Side-chain replacements in a minibinder against a Streptomyces OmpA-like domain-containing protein

The target was an OmpA-like domain-containing protein from Streptomyces.

Target sequence: MVDIKSVVEDLGGEERRSDTSTDVTFALQAEVLFPKDSHKLQPEAAARIKAVAAEAQKNNATKIRVFGFTDNLGTYEHGLKLSKNRADMVHRELIKTLGSNVTYEVRGYSEDYPIADNSNEEGRKKNRRVEITFPRGAASGSGSTPGT

Starting binder sequence: MNFKKAKKLGFKLLLALINYIPDKNGGINMVFYWRSKSKPKNLIKLEVSALVGVSEKETEEHIYQFLQDVYNYLQ

A model of the two together, with the target as the first chain:
């Protein structure tokens, strides 16, 4: 058995794509998508989200997970609301390409799942993100395999 | 592993790290860092786990399949 995870990241870390044998995950930094402390999409964000939606279509994805995250600043409750509102706005944008025939799971997780050190701004910037995950399509056309 | 097919796609291997897994299954963990000549702003990391008995050839083919997908994504 060979198990591979690939990670493709741009120099600024603004967008990261992770692939496993089963899933594709895009992590988009909040500063690329939204103004500070806002869930209003910036003009450039739509193009990035459309590109992610195109990758989901290429993989014939029928289920998309959209999870919002914050850093540890502010109250936990503010983070829950902001992260959910941000995930909702990304979800609405994905619908423009993918439509309503795809099943969406949309959640805000506040500061609960840091991926970097919250003690400095560089780490907090990475934690402020929206993750979009969908099943990876079979490249060779192999049938579905039940998991264990 | 010489990664001839990956080099033809324009990938350059930057670093390879290999660890043997000593406990339970006796496998190999590998990490490969790549750069694409056509998209030099992107860093590509492959984390690879192979069980004992898997050939280098089989492992190289799986790596190539993922790099082919990365190449197509970066177009």
């Amino acid at each position: 058995m060979v198990d591979i995870k690939s990670v493709v990241e741009d120099l600024g870390g603004e967008e990261r794509r992770s692939d496993t044998s089963t899933d594709v995950t895009f992590a988009l930094q909040a500063e690329v998508l939204f103004p500070k402390d806002s869930h209003k999409l910036q003009p450039e964000a739509a193009a990035r989200i459309k590109a992610v939606a195109a990758e989901a279509q290429k993989n014939n994805a029928t289920k998309i997970r959209v999870f919002g995250f914050t850093d540890n600043l502010g109250t936990y409750e503010h983070g829950l609301k902001l992260s959910k509102n941000r995930a909702d706005m990304v979800h609405r944008e994905l619908i423009k390409t993918l439509g309503s025939n795809v099943t969406y799971e949309v959640r805000g997780y506040s500061e609960d799942y840091p991926i970097a050190d919250n003690s400095n701004e560089e780490g907090r910037k990475k934690n402020r993100r929206v993750e979009i995950t969908f099943p990876r399509g079979a490249a060779s056309g192999s049938g579905s395999t039940p998991g264990t | 592993m010489n990664f001839k097919k990956a080099k033809k796609l324009g990938f350059k291997l930057l670093l390879a790290l290999i660890n043997y897994i000593p406990d339970k299954n006796g496998g190999i963990n590998m990490v490969f860092y790549w750069r694409s000549k056509s998209k030099p702003k992107n860093l590509i990391k492959l984390e690879v786990s192979a069980l004992v008995g898997v050939s280098e050839k089989e492992t190289e083919e799986h790596i190539y399949q993922f790099l082919q997908d990365v190449y197509n994504y970066l177009q």

All structures and binding outcomes described here were predicted by computation, and none was measured in an experiment.

The first round made the replacement Ala50→Phe in the third strand of the starting binder, where alanine only grazed target Met1 and Val2. The result was a predicted loss against the reference, meaning the best design so far, and the replacement was discarded. Phenylalanine packed against target Val2, so the loss was not explained by any lack of contact.

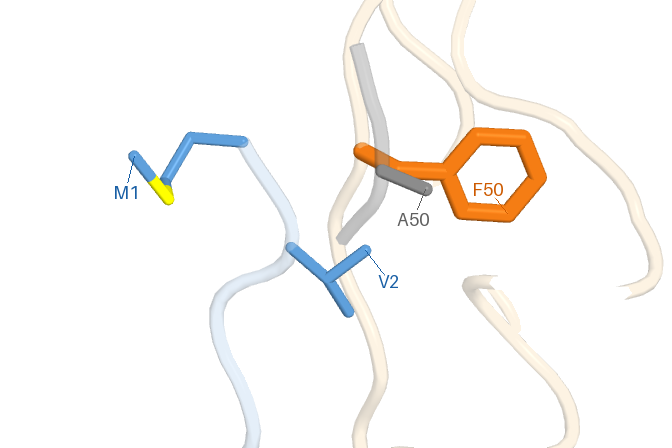
Ala50→Phe beside target Met1 and Val2, with the old side chain in gray, the new one in orange and target residues in blue. In every panel, a dashed line is a polar contact in that particular model; the text goes by what most predictions agree on, which may be fewer bonds.

Val54→Met changed a binder loop residue that rested on target Met1. It was predicted to be deleterious. Methionine reached both Met1 and Val2 of the target, but binder Leu51 stopped packing against Met1, suggesting that the longer side chain made its contacts at a neighbor's expense.

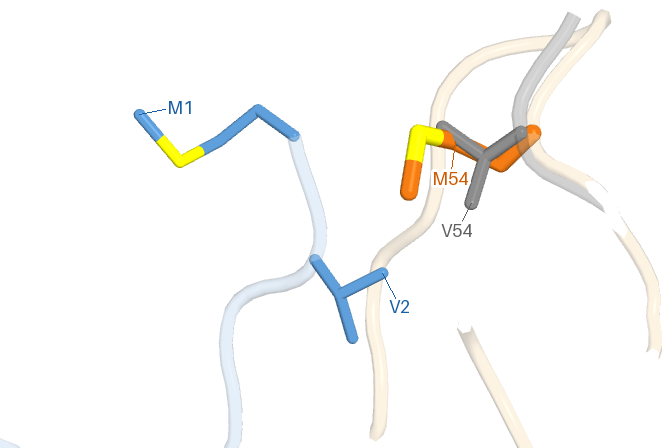
Val54→Met with target Met1 and Val2, the old binder superimposed on the new pose.

Round three tested Ile44→Met in the binder's third strand, where isoleucine lay against target Val8. A predicted loss followed. Methionine still touched Val8, but the pose shifted: binder Leu43 exchanged its backbone partner, target Glu9, for Leu11, which binder Lys41 released, while binder Lys45 bonded to Glu9. The β-branched isoleucine may have been better at holding the paired strands in place.

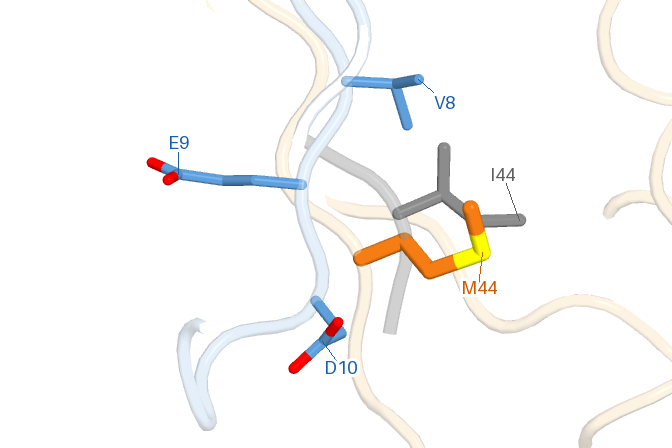
Ile44→Met with target Val8, Glu9 and Asp10, the old binder superimposed on the new pose.

Gly27→Tyr altered a position in the binder's second strand that had no consistent contact with the target. This gave a predicted gain, and the variant became the reference. Tyrosine only brushed target Met1 and Asp3, but binder Lys45 and Leu46 gained packing against target Val7 and Ile4, respectively. Because glycine is flexible and forms strands poorly, the benefit may have come from a steadier binder sheet.

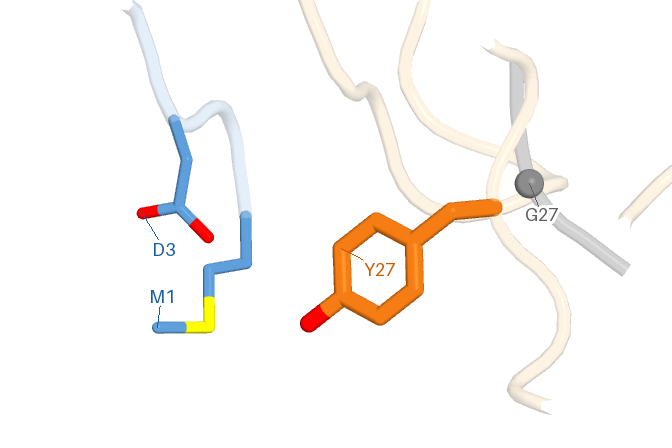
Gly27→Tyr near target Met1 and Asp3.

In round five, Asn42→Lys replaced a residue of the binder's third strand that touched target Val8. It was predicted to be beneficial and was carried forward with Tyr27. Lysine kept the same packing, which left the gain unexplained by direct contacts, although its positive charge plausibly suited the nearby target Glu9 and Asp10.

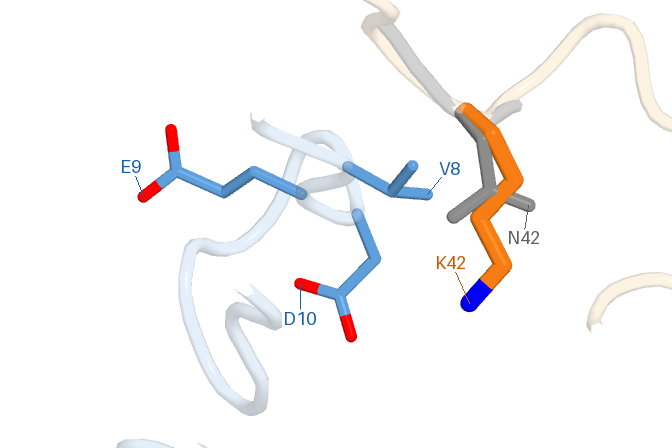
Asn42→Lys beside target Val8, Glu9 and Asp10.

Phe66→Arg was made in the binder's second helix, where the aromatic ring sat against target Ile4, Asp19, Thr20 and Arg136. The outcome was a predicted gain, and Arg66 joined the reference. Arginine hydrogen-bonded to the backbone of target Ile4 and Asp19 and to Ser6, while packing against Ile4, Ser6 and Arg136. These polar bonds apparently outweighed both the like charge of Arg136 and a lost contact between binder Ile63 and target Ile4.

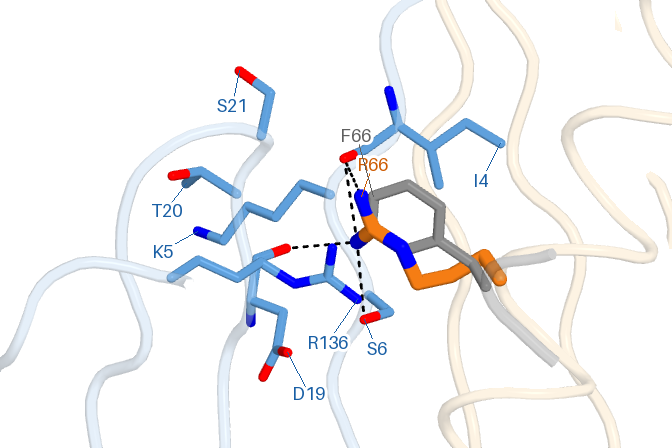
Phe66→Arg among target Ile4, Ser6, Asp19, Thr20 and Arg136.

Round seven introduced Val52→Ile at a binder loop position with no lasting target contact. The replacement was predicted to be neutral, and the reference stood. Isoleucine did not engage the target either, so its extra carbon presumably had nothing to contribute.

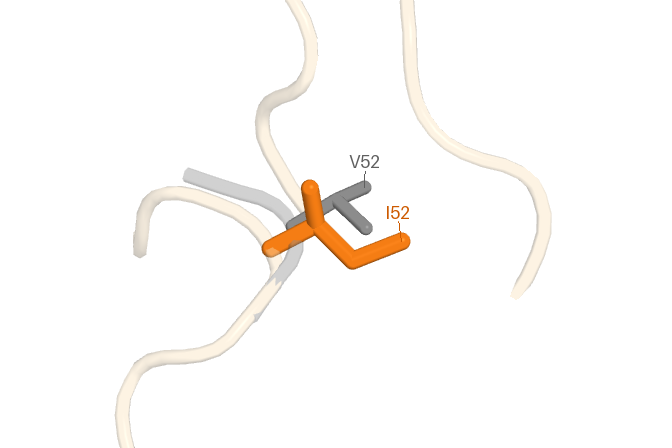
Val52→Ile, with no target residue close enough to be drawn.

Leu43→Lys changed a third-strand binder residue whose backbone was hydrogen-bonded to that of target Glu9. Predicted binding was essentially unchanged, and leucine was retained. Lysine preserved the bond, formed a salt bridge with Glu9 and packed against target Leu11, as binder Lys41 now did too. The cost of desolvating and ordering a flexible, charged side chain may have offset these additions.

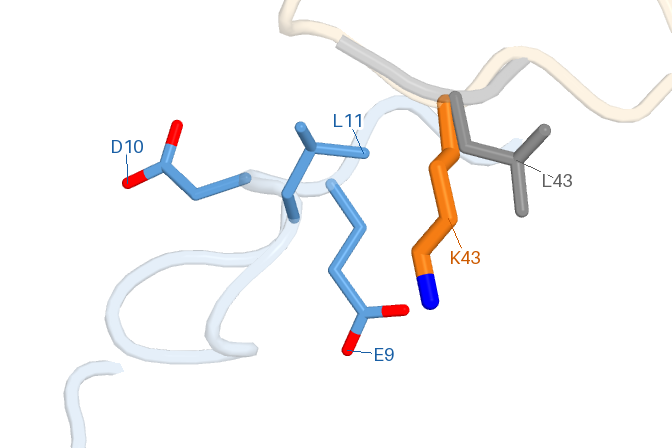
Leu43→Lys beside target Glu9, Asp10 and Leu11.

Farther along the same binder strand, round nine made Ser49→Leu, where serine paired through its backbone with target Asp3. Neither a gain nor a loss was predicted, and the reference stayed as it was. Leucine kept the pairing and added no contact, consistent with a position that worked through its main chain.

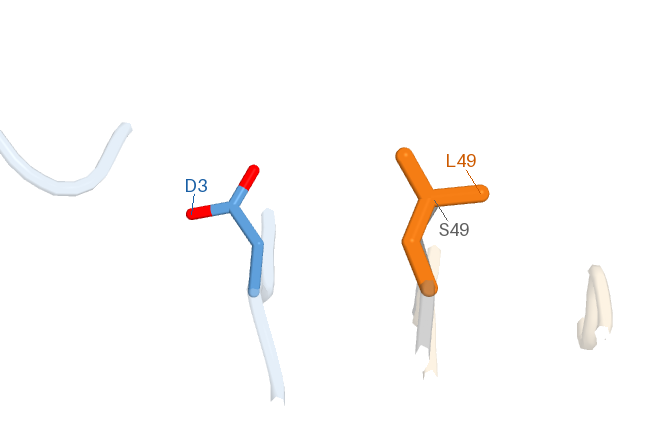
Ser49→Leu opposite target Asp3.

Ser49→Arg then replaced the same serine, the backbone partner of target Asp3. This too was predicted to be neutral and was not adopted. Arginine maintained the backbone bond, lay against Asp3 and formed a salt bridge with it. As at binder position 43, a new charge pair along the strand seemed to bring little net benefit.

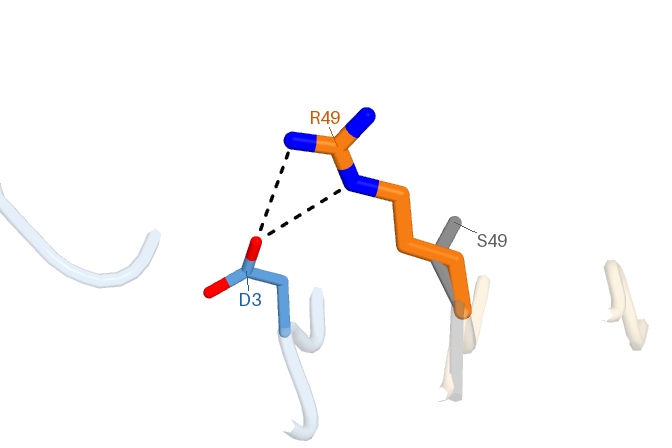
Ser49→Arg opposite target Asp3.

Round eleven tested Tyr27→Gln in the binder's second strand, where tyrosine by now rested against target Met1. The prediction was about level with the reference, which kept tyrosine. Glutamine made only glancing contact with Met1, supporting the inference that the earlier gain owed more to replacing glycine than to adding an aromatic ring.

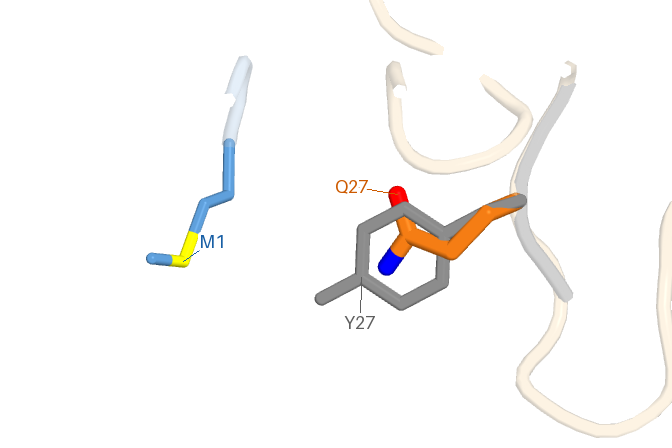
Tyr27→Gln near target Met1.

Arg66→Pro replaced the binder's helical arginine, which hydrogen-bonded to target Ile4, Ser6 and Asp19 and touched Arg136. It was predicted to be deleterious. Proline retained only the packing against Ile4, and binder Leu46 lost its own contact with that residue. Proline cannot donate hydrogen bonds and tends to distort helices, and either property could have contributed.

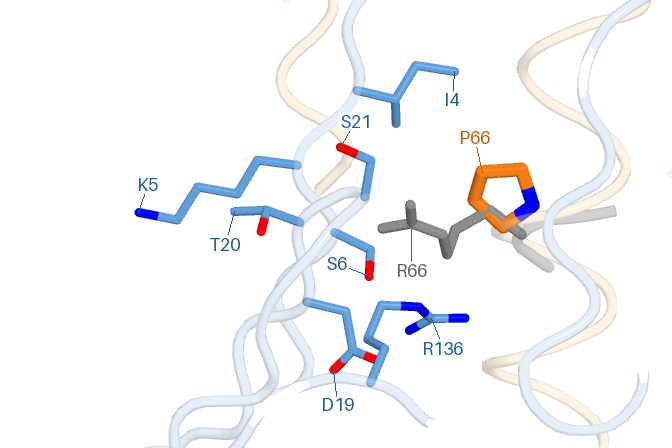
Arg66→Pro among target Ile4, Ser6, Asp19 and Arg136.

In round thirteen, Lys45→Phe altered a third-strand binder residue that paired with and packed against target Val7, close to the like charge of target Arg16. The predicted effect was neutral, so lysine stayed. Phenylalanine kept both interactions with Val7, but the backbone bond between binder Lys41 and target Leu11 disappeared. Any relief of charge repulsion may have been small, or cancelled by that loss.

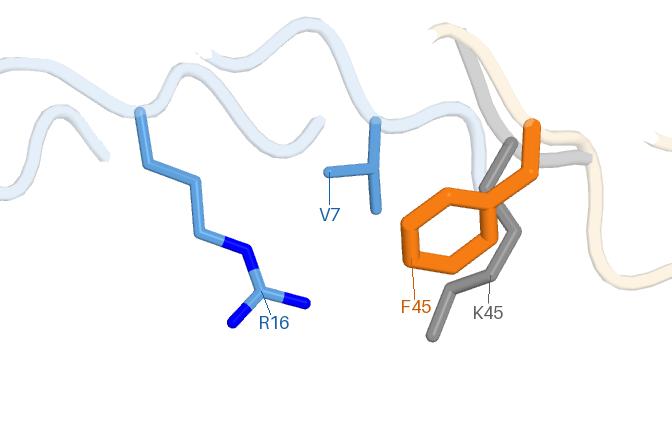
Lys45→Phe beside target Val7 and Arg16.

Ile44→Met was tried again, now in a binder carrying Tyr27, Lys42 and Arg66, with isoleucine still against target Val8. Once more it produced a predicted loss. Methionine kept the Val8 contact, and binder Lys42 gained packing against target Asp10. The pose held this time, so a poorer fit or weaker strand preference of methionine was a likelier common cause than the earlier shift.

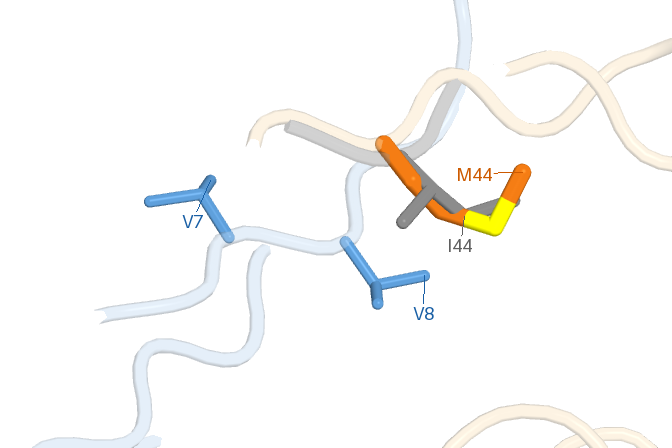
Ile44→Met beside target Val7 and Val8.

Round fifteen made Val48→Asn in the binder's third strand, where valine packed against target Ile4. A loss was predicted. Asparagine still touched Ile4, but a polar amide probably made a poor partner for that hydrocarbon side chain, and asparagine also favors strands less than valine does.

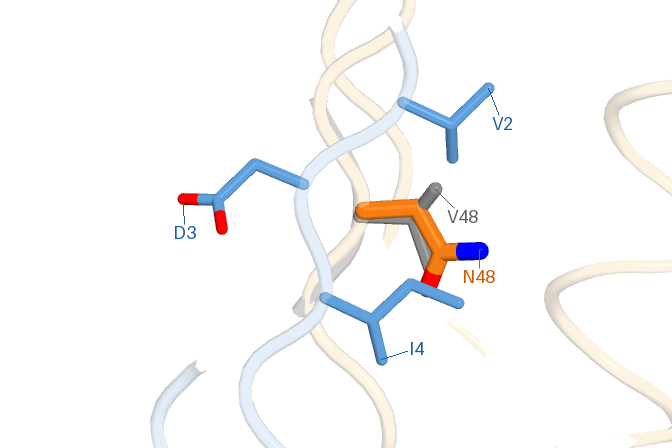
Val48→Asn beside target Val2, Asp3 and Ile4.

Arg66→Gln returned to the binder helix, where arginine bonded to target Ser6 and to the backbone of target Ile4 and Asp19. The replacement was predicted to be deleterious. Glutamine kept the Ser6 bond and the packing against Ile4 and Ser6, but lost the bonds to the backbone. Binder Lys45 and Glu47 also ceased packing against target Val7 and Lys5, respectively. Since phenylalanine, proline and glutamine all lacked those backbone bonds, arginine's reach and donor groups probably explained its advantage.

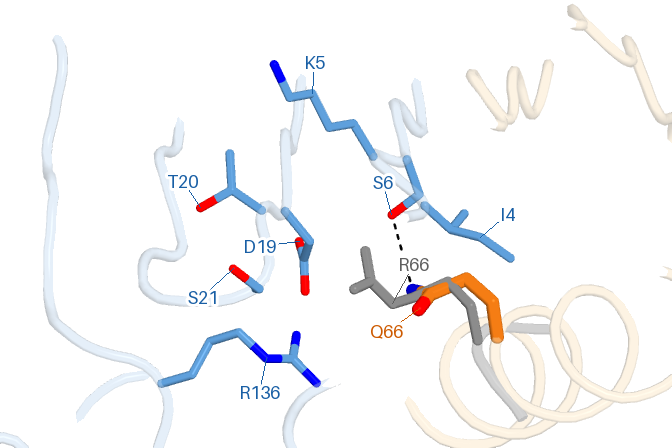
Arg66→Gln among target Ile4, Ser6, Asp19 and Arg136.

In round seventeen, Leu51→Val changed the third-strand binder residue whose backbone paired with target Met1. No appreciable change was predicted, and leucine remained. Valine preserved the pairing and packed against Met1, suggesting that either aliphatic side chain was adequate.

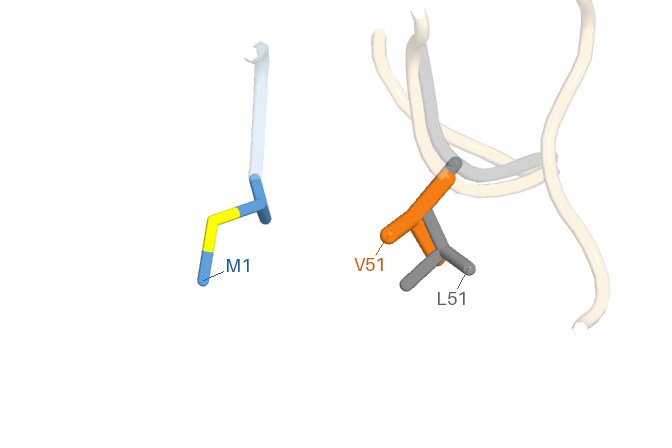
Leu51→Val beside target Met1.

Glu47→His was made in the middle of that binder strand, where glutamate paired with the backbone of target Lys5 and lay against that residue. The outcome was a large predicted loss. The binder took up a different pose, with the backbone of His47 bonded to target Val7 instead. Glutamate's negative charge beside Lys5 may have helped to set the strand register, although no salt bridge was seen between them.

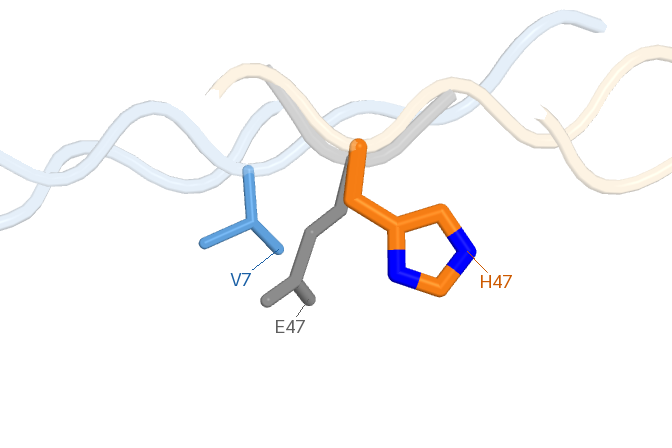
Glu47→His with target Val7, the old binder superimposed on the new pose.

The best design of the series combined Gly27→Tyr, Asn42→Lys and Phe66→Arg. It showed a large predicted gain over the starting binder, and its confidently modelled interface included a salt bridge between binder Lys42 and target Asp10.

Final binder sequence: MNFKKAKKLGFKLLLALINYIPDKNGYINMVFYWRSKSKPKKLIKLEVSALVGVSEKETEEHIYQRLQDVYNYLQ

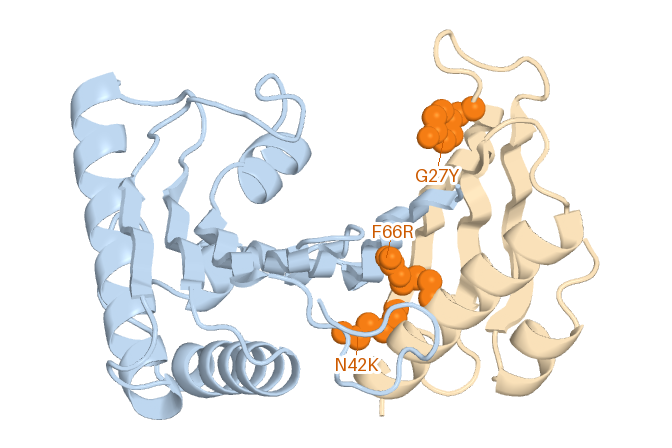
The final complex, with the target in pale blue, the binder in pale orange and the side chains that differ from the start as orange spheres.

Overall, the predictions favored a binder that paired a strand with the target's N-terminal segment. The backbones of binder residues 41, 43, 45, 47, 49 and 51 bonded to target Leu11, Glu9, Val7, Lys5, Asp3 and Met1, respectively. Positions 43, 45, 49 and 51 tolerated the side chains tried, and added salt bridges at 43 and 49 brought no predicted benefit, whereas position 47 strongly preferred glutamate to histidine. Between these positions, binder Ile44, Leu46 and Val48 covered target Val8, Ser6 and Ile4, with β-branched hydrophobic residues favored at 44 and 48.

The binder's second helix supplied the other main contact surface, where the predictions favored arginine at 66, a long hydrogen-bond donor able to reach the target backbone. On the same helix, His62 and Val70 touched target Val2 and Val8, Asp69 formed a salt bridge with target Arg136, and Tyr73 hydrogen-bonded to target Glu15, although none of these was varied. The predictions also favored lysine at 42, near target Asp10, and tyrosine or glutamine over glycine at 27. They disfavored phenylalanine at 50, methionine at 44 or 54, asparagine at 48, phenylalanine, proline or glutamine at 66 and, most of all, histidine at 47.